Biochemist: The target is single-stranded DNA-binding protein: MAKGFSQAVVMGNLVRDPETKQTNSGHSVTGFTLAVNGRNDDVAYIDCTAWNKGGETIAQYLHKGDPLLVSGRLNQSRWQDKDGNNRSRIDVVVDEFAFIGGKNNSDGSSTQTAPQANYDEPAPVSSINIADIPF

The starting binder is: SLAYDERRVRSIMEQFVVVARGTVENGGSPERIEAAFLFFLRVNRLSPRQRRMARRLYRRILAALEREQQ

Folding the sequences together gives this model.
């Protein structure tokens, strides 16, 4: 019997610095949110979770405003809040990621200067049309 | 079918174009652009034929990006 699956591929900019926490079992978990600009000024805020070394690497090199490309599966959390209301949250659990920005910051300096990419720039507009390129 | 492969590869590579342009705009190196391309090959689990098709578009996209940076 086939198990279900999900996959999301997301590119966006971190809305704040990633946060890494340690679990009691010795694992680490890193949380962050990507702002994904769409057409016509739409912005999606995609919550992401990265476990262990992948997450630690993201937190080490990236800060608010930095771009990131991720792929992962969707996870849904459900709970009741203090008032008894049912709550739920969907996040992307990162399986793969790729750095997008410049490479001149191998020790963390670039992550400290990344806030300058935090200004409101227009969504990328592709001038490259591949619809007619032959294979 | 070949038609299916062509449509799938184009759809995936249209996403890659957005990422490649974003990489250039954020000061990323050609190595970062290539890493992003390989990311798309892995996460989309392309067949060998689909990978060859994707690589042909990749070369054209790189050439176009280089012309824009002049």
């Amino acid at each position: 019997m086939a198990k279900g699956f999900s996959q999301a591929v997301v590119m966006g900019n971190l809305v704040r610095d990633p946060e890494t926490k340690q679990t009691n079992s010795g694992h680490s978990v890193t949380g962050f949110t990507l702002a994904v600009n769409g057409r016509n000024d739409d912005v999606a805020y995609i919550d992401c979770t990265a476990w262990n070394k992948g997450g630690e690497t993201i937190a080490q090199y990236l800060h608010k405003g930095d771009p990131l490309l991720v792929s992962g599966r969707l996870n849904q959390s459900r709970w009741q809040d203090k008032d008894g209301n049912n709550r739920s949250r969907i996040d992307v659990v990162v399986d793969e990621f790729a750095f997008i920005g410049g490479k001149n910051n191998s020790d963390g300096s670039s992550t400290q200067t990344a806030p300058q990419a935090n200004y409101d720039e227009p969504a990328p507009v592709s001038s490259i049309n591949i619809a007619d390129i032959p294979f | 079918s070949l038609a299916y492969d062509e449509r799938r590869v184009r759809s995936i590579m249209e996403q890659f174009v957005v990422v490649a342009r974003g990489t250039v705009e954020n000061g990323g190196s050609p190595e970062r652009i290539e890493a992003a391309f390989l990311f798309f090959l892995r996460v989309n689990r392309l067949s060998p034929r689909q990978r060859r098709m994707a690589r042909r578009l990749y070369r054209r996209i790189l050439a176009a990006l280089e012309r824009e940076q002049q």

All structures and binding outcomes here are computed, not measured.

Take M13H+V18W+E25K+N26D. Binder M13 and V18 graze target I130 and M11, E25 has no steady partner, and N26 touches target P67 and hydrogen-bonds to G102, backbone to backbone. Does this variant bind more tightly than the start, our reference?

Structural biologist: No, predicted binding is far weaker. No reliable pose emerges, so no single substitution can be blamed.

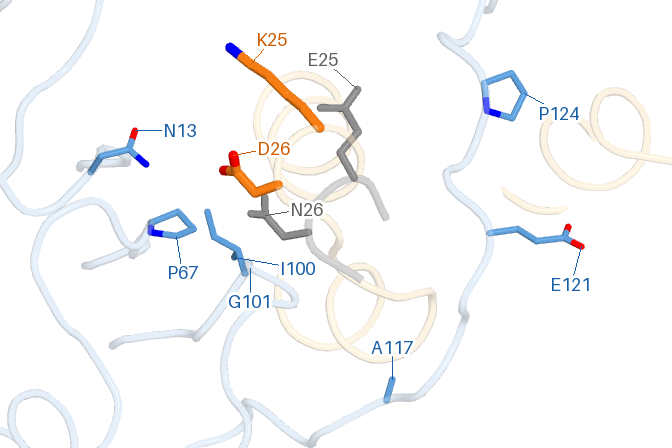
N26D and E25K near target P67, I100 and G101, with old side chains gray, new ones orange and target residues blue. Each close-up shows one of several predicted models, with close polar atoms joined by dashes; the text goes by what most predictions agree on, which may be fewer bonds.

Biochemist: In R10N+F39W+A64L+E68A, binder R10 hydrogen-bonds to the target's I130, A131 and I133 backbone, and F39 lies across its strands around L69 and F97. A64 touches target I128, which E68 brushes. Claim: this binds better. Agree?

Structural biologist: Disagree; it is predicted to be much worse, with no trustworthy pose. Asparagine may be too short to replace arginine, or tryptophan too bulky.

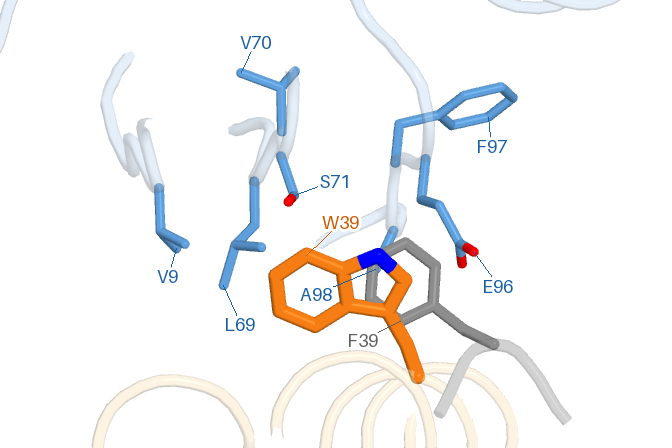
F39W beside target L69, S71, E96 and F97.

Biochemist: V9F+A36V+F39Y+L57R also replaces binder F39. Binder V9 and L57 meet target F135, L57 also meets I133, and A36 skims L69. Does it damage the interface?

Structural biologist: Yes, predicted binding suffers badly, and placement is uncertain. Putting arginine among hydrophobic side chains is one plausible cost.

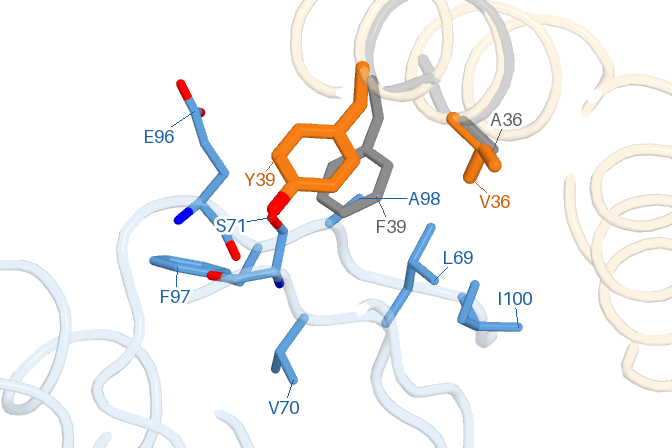
F39Y and A36V, overlaid on the earlier pose, near target L69, F97 and A98.

Biochemist: Binder R56 rests on target F135, and E68 brushes S127 and I128. Does R56T+E68D improve binding?

Structural biologist: No, it is predicted to be roughly neutral. Threonine still touches target F135 and aspartate meets V125, suggesting that contact with F135 needs no charge at position 56.

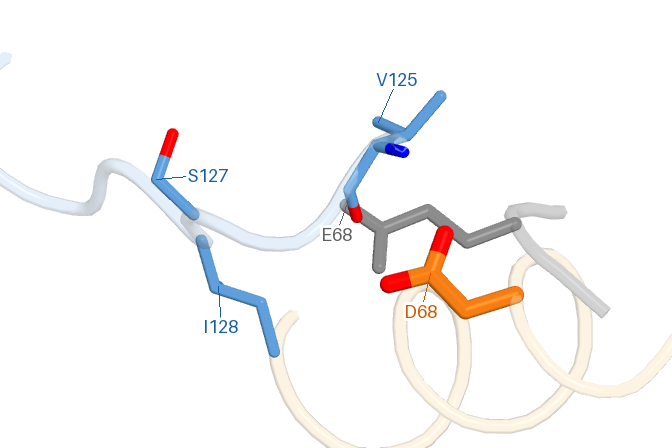
E68D near target V125, S127 and I128.

Biochemist: In G22M+G28L+R32E+R56I, both binder glycines lie near target I100, R32 contacts F99 and hydrogen-bonds to the G101 backbone, and R56 touches F135. Does affinity improve?

Structural biologist: No, predicted affinity drops sharply. Methionine and leucine gain packing around target I100, and isoleucine keeps F135. But glutamate finds no steady partner, and binder T23 and N26 lose their original contacts, which may outweigh the gains.

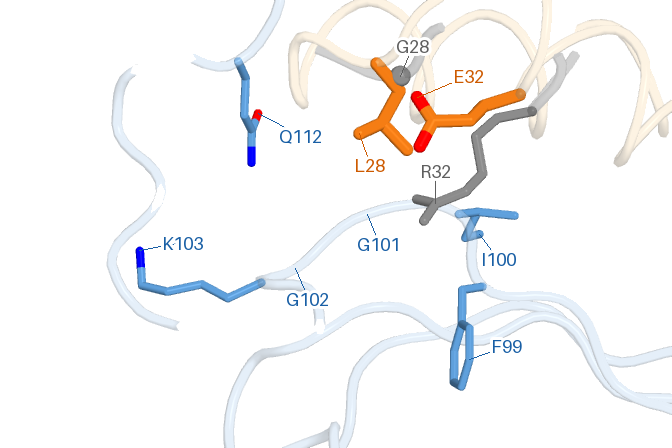
G28L and R32E near target F99, I100 and G101.

Biochemist: Binder T23, in the first helix, sits against target I100. Does T23V bind more tightly?

Structural biologist: Yes, predicted binding is tighter, and it becomes the reference. Valine keeps the contact while swapping a hydroxyl for a methyl, probably a better match for isoleucine. Elsewhere, binder R10 trades its hydrogen bond to target A131 for packing on I130.

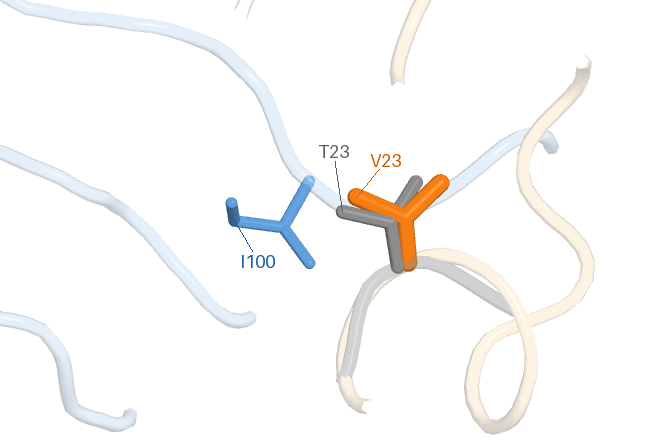
T23V beside target I100, with the old binder overlaid on the new pose.

Biochemist: In E14Q+V19P+E34F+I61S, binder E14 and I61 touch target I130, I61 also touches I128, V19 covers M11 and L69, and E34 has no stable contact. Claim: it beats the reference.

Structural biologist: Disagree; it is computed to be far worse, without a dependable pose. Proline could disrupt the first helix, and serine removes hydrophobic surface.

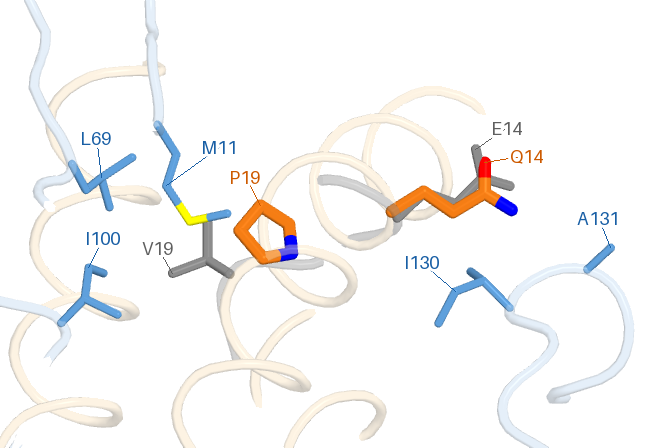
V19P and E14Q, overlaid on the earlier pose, near target M11, L69 and I130.

Biochemist: Binder R42, in the second helix, forms a salt bridge with target E96. Does R42I harm the interface?

Structural biologist: Yes, predicted binding suffers. Isoleucine hardly reaches the glutamate and cannot pair with its charge. As this substitution comes alone, it is good evidence that the salt bridge helps.

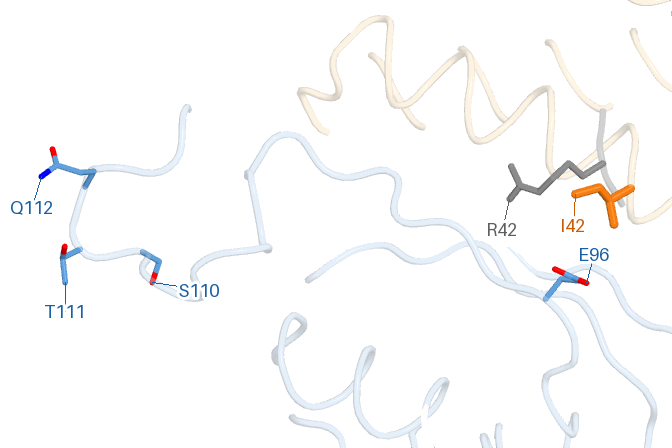
R42I beside target E96.

Biochemist: Binder V19 covers target M11 and L69, while R60 leans on I133. Does V19M+R60A improve binding?

Structural biologist: No, it worsens predicted binding. Methionine keeps both partners, but alanine only grazes target I133. The pose shifts and binder F39 leaves target V9. Either the longer or the shorter side chain could be responsible.

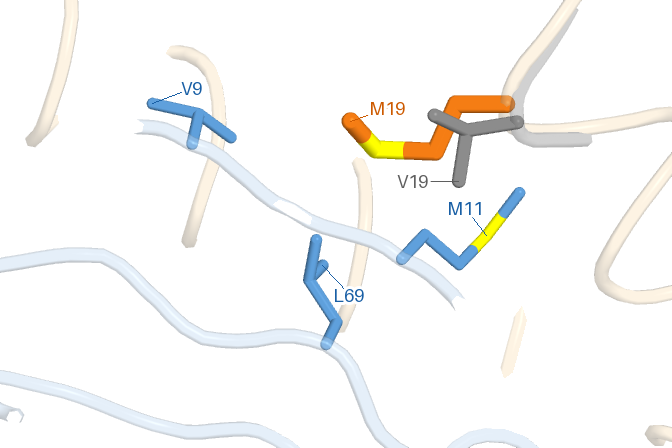
V19M near target V9, M11 and L69, with the old binder overlaid on the new pose.

Biochemist: Consider L46F+M53L+R60H+L65A. Binder L46, in a loop, has no steady partner; in the third helix, M53, R60 and L65 touch target F135, I133 and I128, respectively. Does affinity rise?

Structural biologist: Yes, predicted affinity improves, making this the reference. Leucine keeps target F135, histidine keeps I133, alanine just brushes V125, and phenylalanine makes no lasting contact. These contacts don't explain the gain.

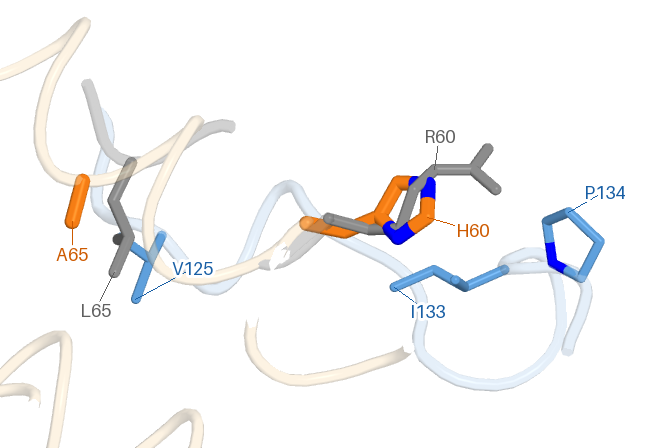
R60H and L65A near target V125 and I133, with the old binder overlaid on the new pose.

Biochemist: In R10L+G22D+R32Q+F39Y, binder R10 bonds to the target's I130 and I133 backbone, and R32 to that of G101. Binder G22 skims target I100, and F39 spans the strands. Is binding tighter?

Structural biologist: No, it is predicted to be far weaker, with no credible pose. Leucine cannot make arginine's side-chain hydrogen bonds, and aspartate brings charge near a hydrophobic patch; either might contribute.

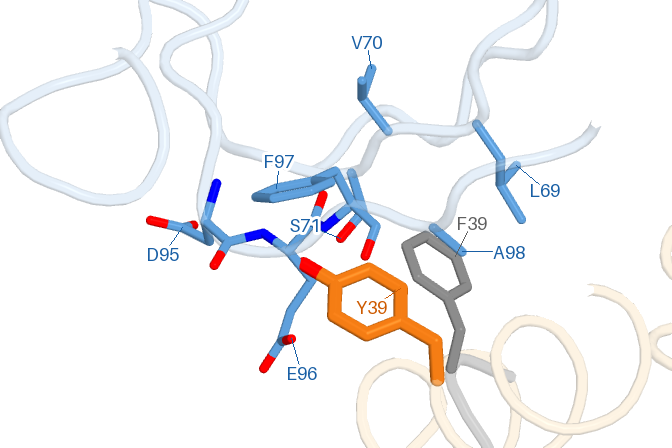
F39Y, overlaid on the earlier pose, near target L69, E96 and F97.

Biochemist: Binder M13 grazes target I130, and R32 contacts F99 and G101. Claim: M13L+R32F is the better binder.

Structural biologist: Disagree; the prediction is much worse. Leucine still grazes target I130, and phenylalanine lies along F99, I100 and G101 without the hydrogen bond. The pose moves, and binder V43 loses its backbone bond to target Q7. Extra packing may not replace a polar anchor.

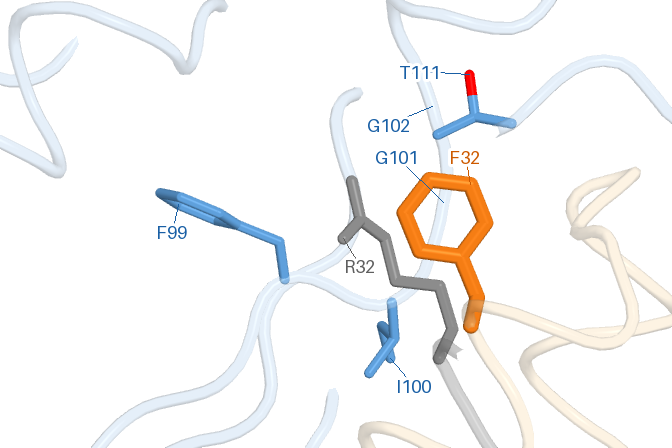
R32F near target F99, I100 and G101.

Biochemist: Binder V18 lightly touches target M11, and N26 sits on P67. Does V18F+N26L damage the interface?

Structural biologist: Yes, predicted binding suffers greatly. Phenylalanine packs against target M11 and leucine keeps P67, yet binder V17 and I61 both lose target I130. Added bulk may disturb the fit further along.

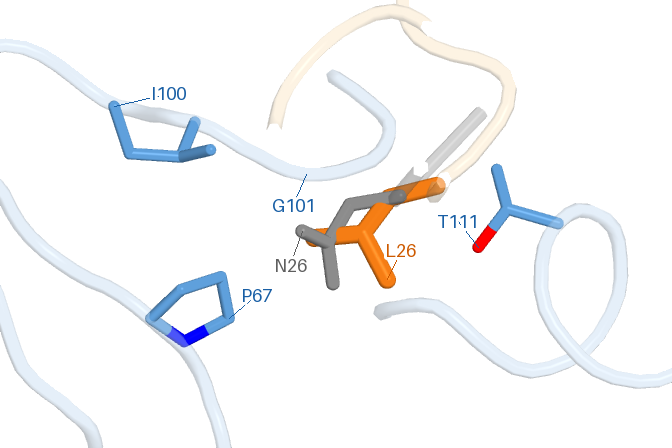
N26L near target P67, I100 and G101.

Biochemist: Binder R21 hydrogen-bonds to target S126, and R32 to G101. Does R21F+R32Y improve binding?

Structural biologist: No, predicted binding is worse. Phenylalanine meets target S127 and I128, and tyrosine meets F99 and I100. Both hydrogen bonds disappear, again suggesting that rings substitute poorly for these arginines.

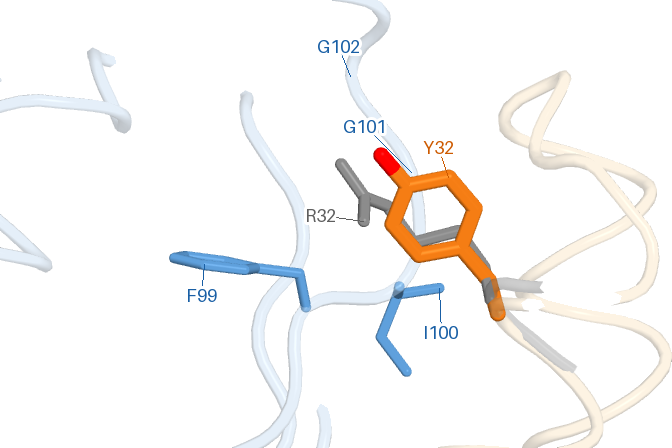
R32Y near target F99, I100 and G101.

Biochemist: In G28N+H60A+I61F+Q69H, binder G28 skims target I100 through G102, H60 touches I133, I61 bridges I128 and I130, and Q69 has no regular partner. Does affinity improve?

Structural biologist: No, predicted affinity falls steeply. Histidine bonds to the target's P122 backbone and alanine keeps I133, but asparagine has no steady contact, and phenylalanine exchanges I130 for V125. Losing packing on I130 is one possible cause.

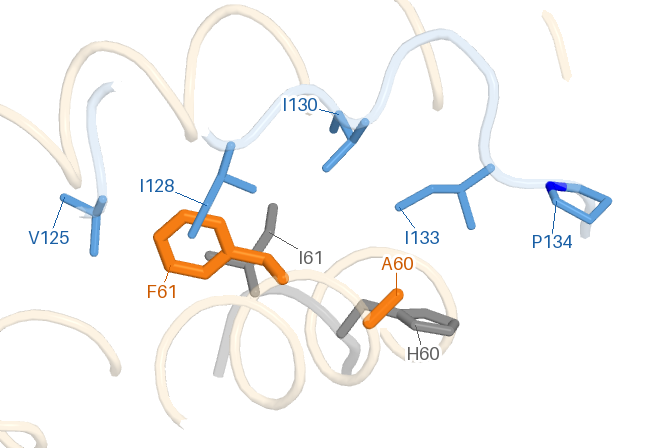
I61F and H60A near target V125, I128, I130 and I133.

Biochemist: In V19L+A36D+R42N+I61V, binder V19 and A36 adjoin target L69, R42 pairs with E96, and I61 touches I128 and I130. Does it bind more tightly?

Structural biologist: No, modelled binding is much weaker, and the pose is unresolved. Asparagine cannot form the salt bridge, and aspartate probably suits the nonpolar surroundings poorly.

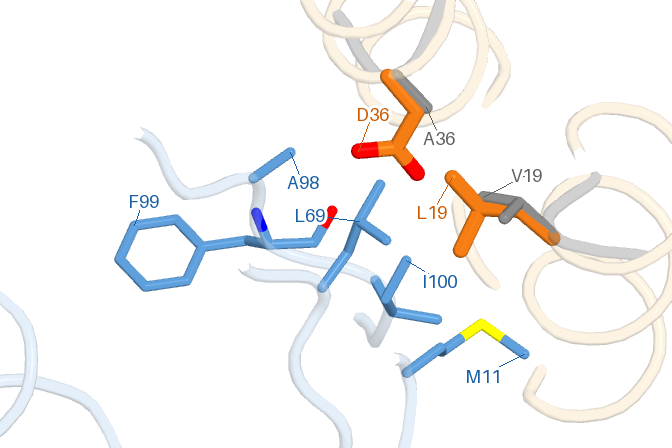
V19L and A36D, overlaid on the earlier pose, near target M11, L69 and A98.

Biochemist: Binder G22 skims target I100, while F39 covers V9, L69 through S71, and E96 through A98. Claim: G22A+F39L binds better.

Structural biologist: Agree, it is predicted to bind better and becomes the reference. Alanine reaches target M11 and may steady the helix. Leucine covers less, keeping target L69, E96 and F97, but perhaps fits more easily. Neither can take sole credit.

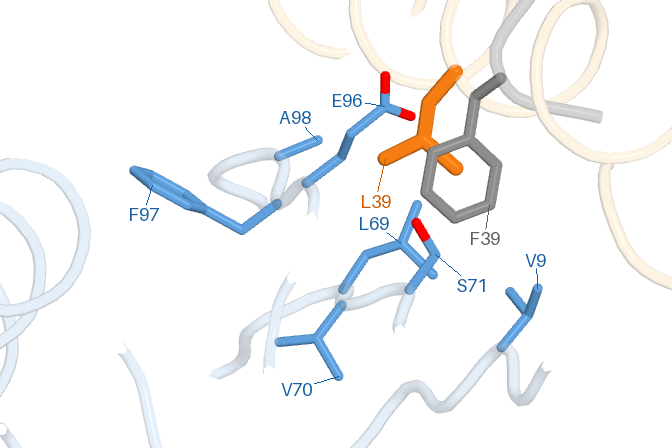
F39L near target L69, E96 and F97.

Biochemist: In R10E+R32Q+L53P+R67K, binder R10 bonds to the target's I130 and I133 backbone, R32 bonds to G101, L53 touches F135, and R67 has no steady partner. Is the interface harmed?

Structural biologist: Yes, predicted binding suffers. Glutamine bonds to the target's F99 and G101 backbone, but glutamate, proline and lysine make no stable contacts. The pose shifts, and binder E6 and V9 leave target F135, so a loosened hold on the target's tail is a likely cause.

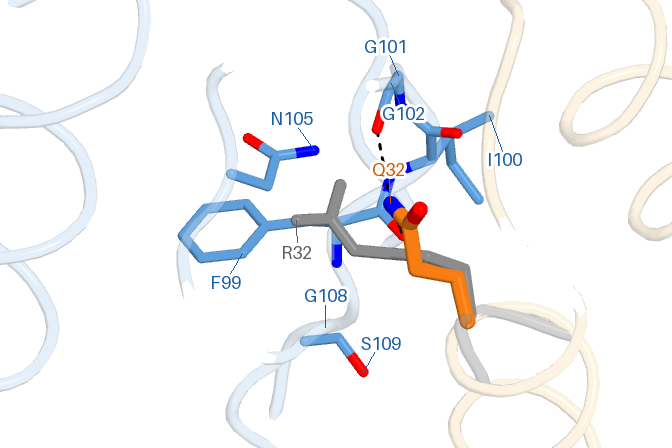
R32Q near target F99 and G101, with the old binder overlaid on the new pose.

Biochemist: Which design is best overall?

Structural biologist: The one carrying G22A+T23V+F39L+L46F+M53L+R60H+L65A, predicted to bind far better than the start, with a confidently modelled interface: SLAYDERRVRSIMEQFVVVARAVVENGGSPERIEAAFLLFLRVNRFSPRQRRLARRLYRHILAAAEREQQ

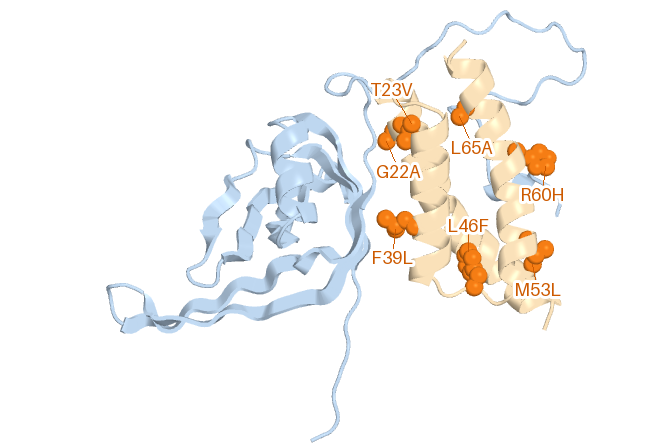
The final complex, with the target pale blue, the binder pale orange and side chains that differ from the start as orange spheres.

Biochemist: What does this target want from a binder?

Structural biologist: The predictions favor modestly sized hydrophobic side chains against its strands and the adjoining loop: binder V19 and A22 on target M11, V23 on I100, and L39 on L69 and F97. They also favor a nonpolar bed for its tail, with binder V9, V17, L53, L57 and I61 receiving target I128, I130, I133 and F135.

Arginine is favored at binder position 42, opposite target E96, and apparently at 10, 21 and 32, where it hydrogen-bonds to the target's backbone. Avoid losing those anchors, putting proline in helices, placing charge against hydrophobic patches, or using larger rings at binder position 39. Only T23V and R42I are tested alone, so the other preferences are less certain.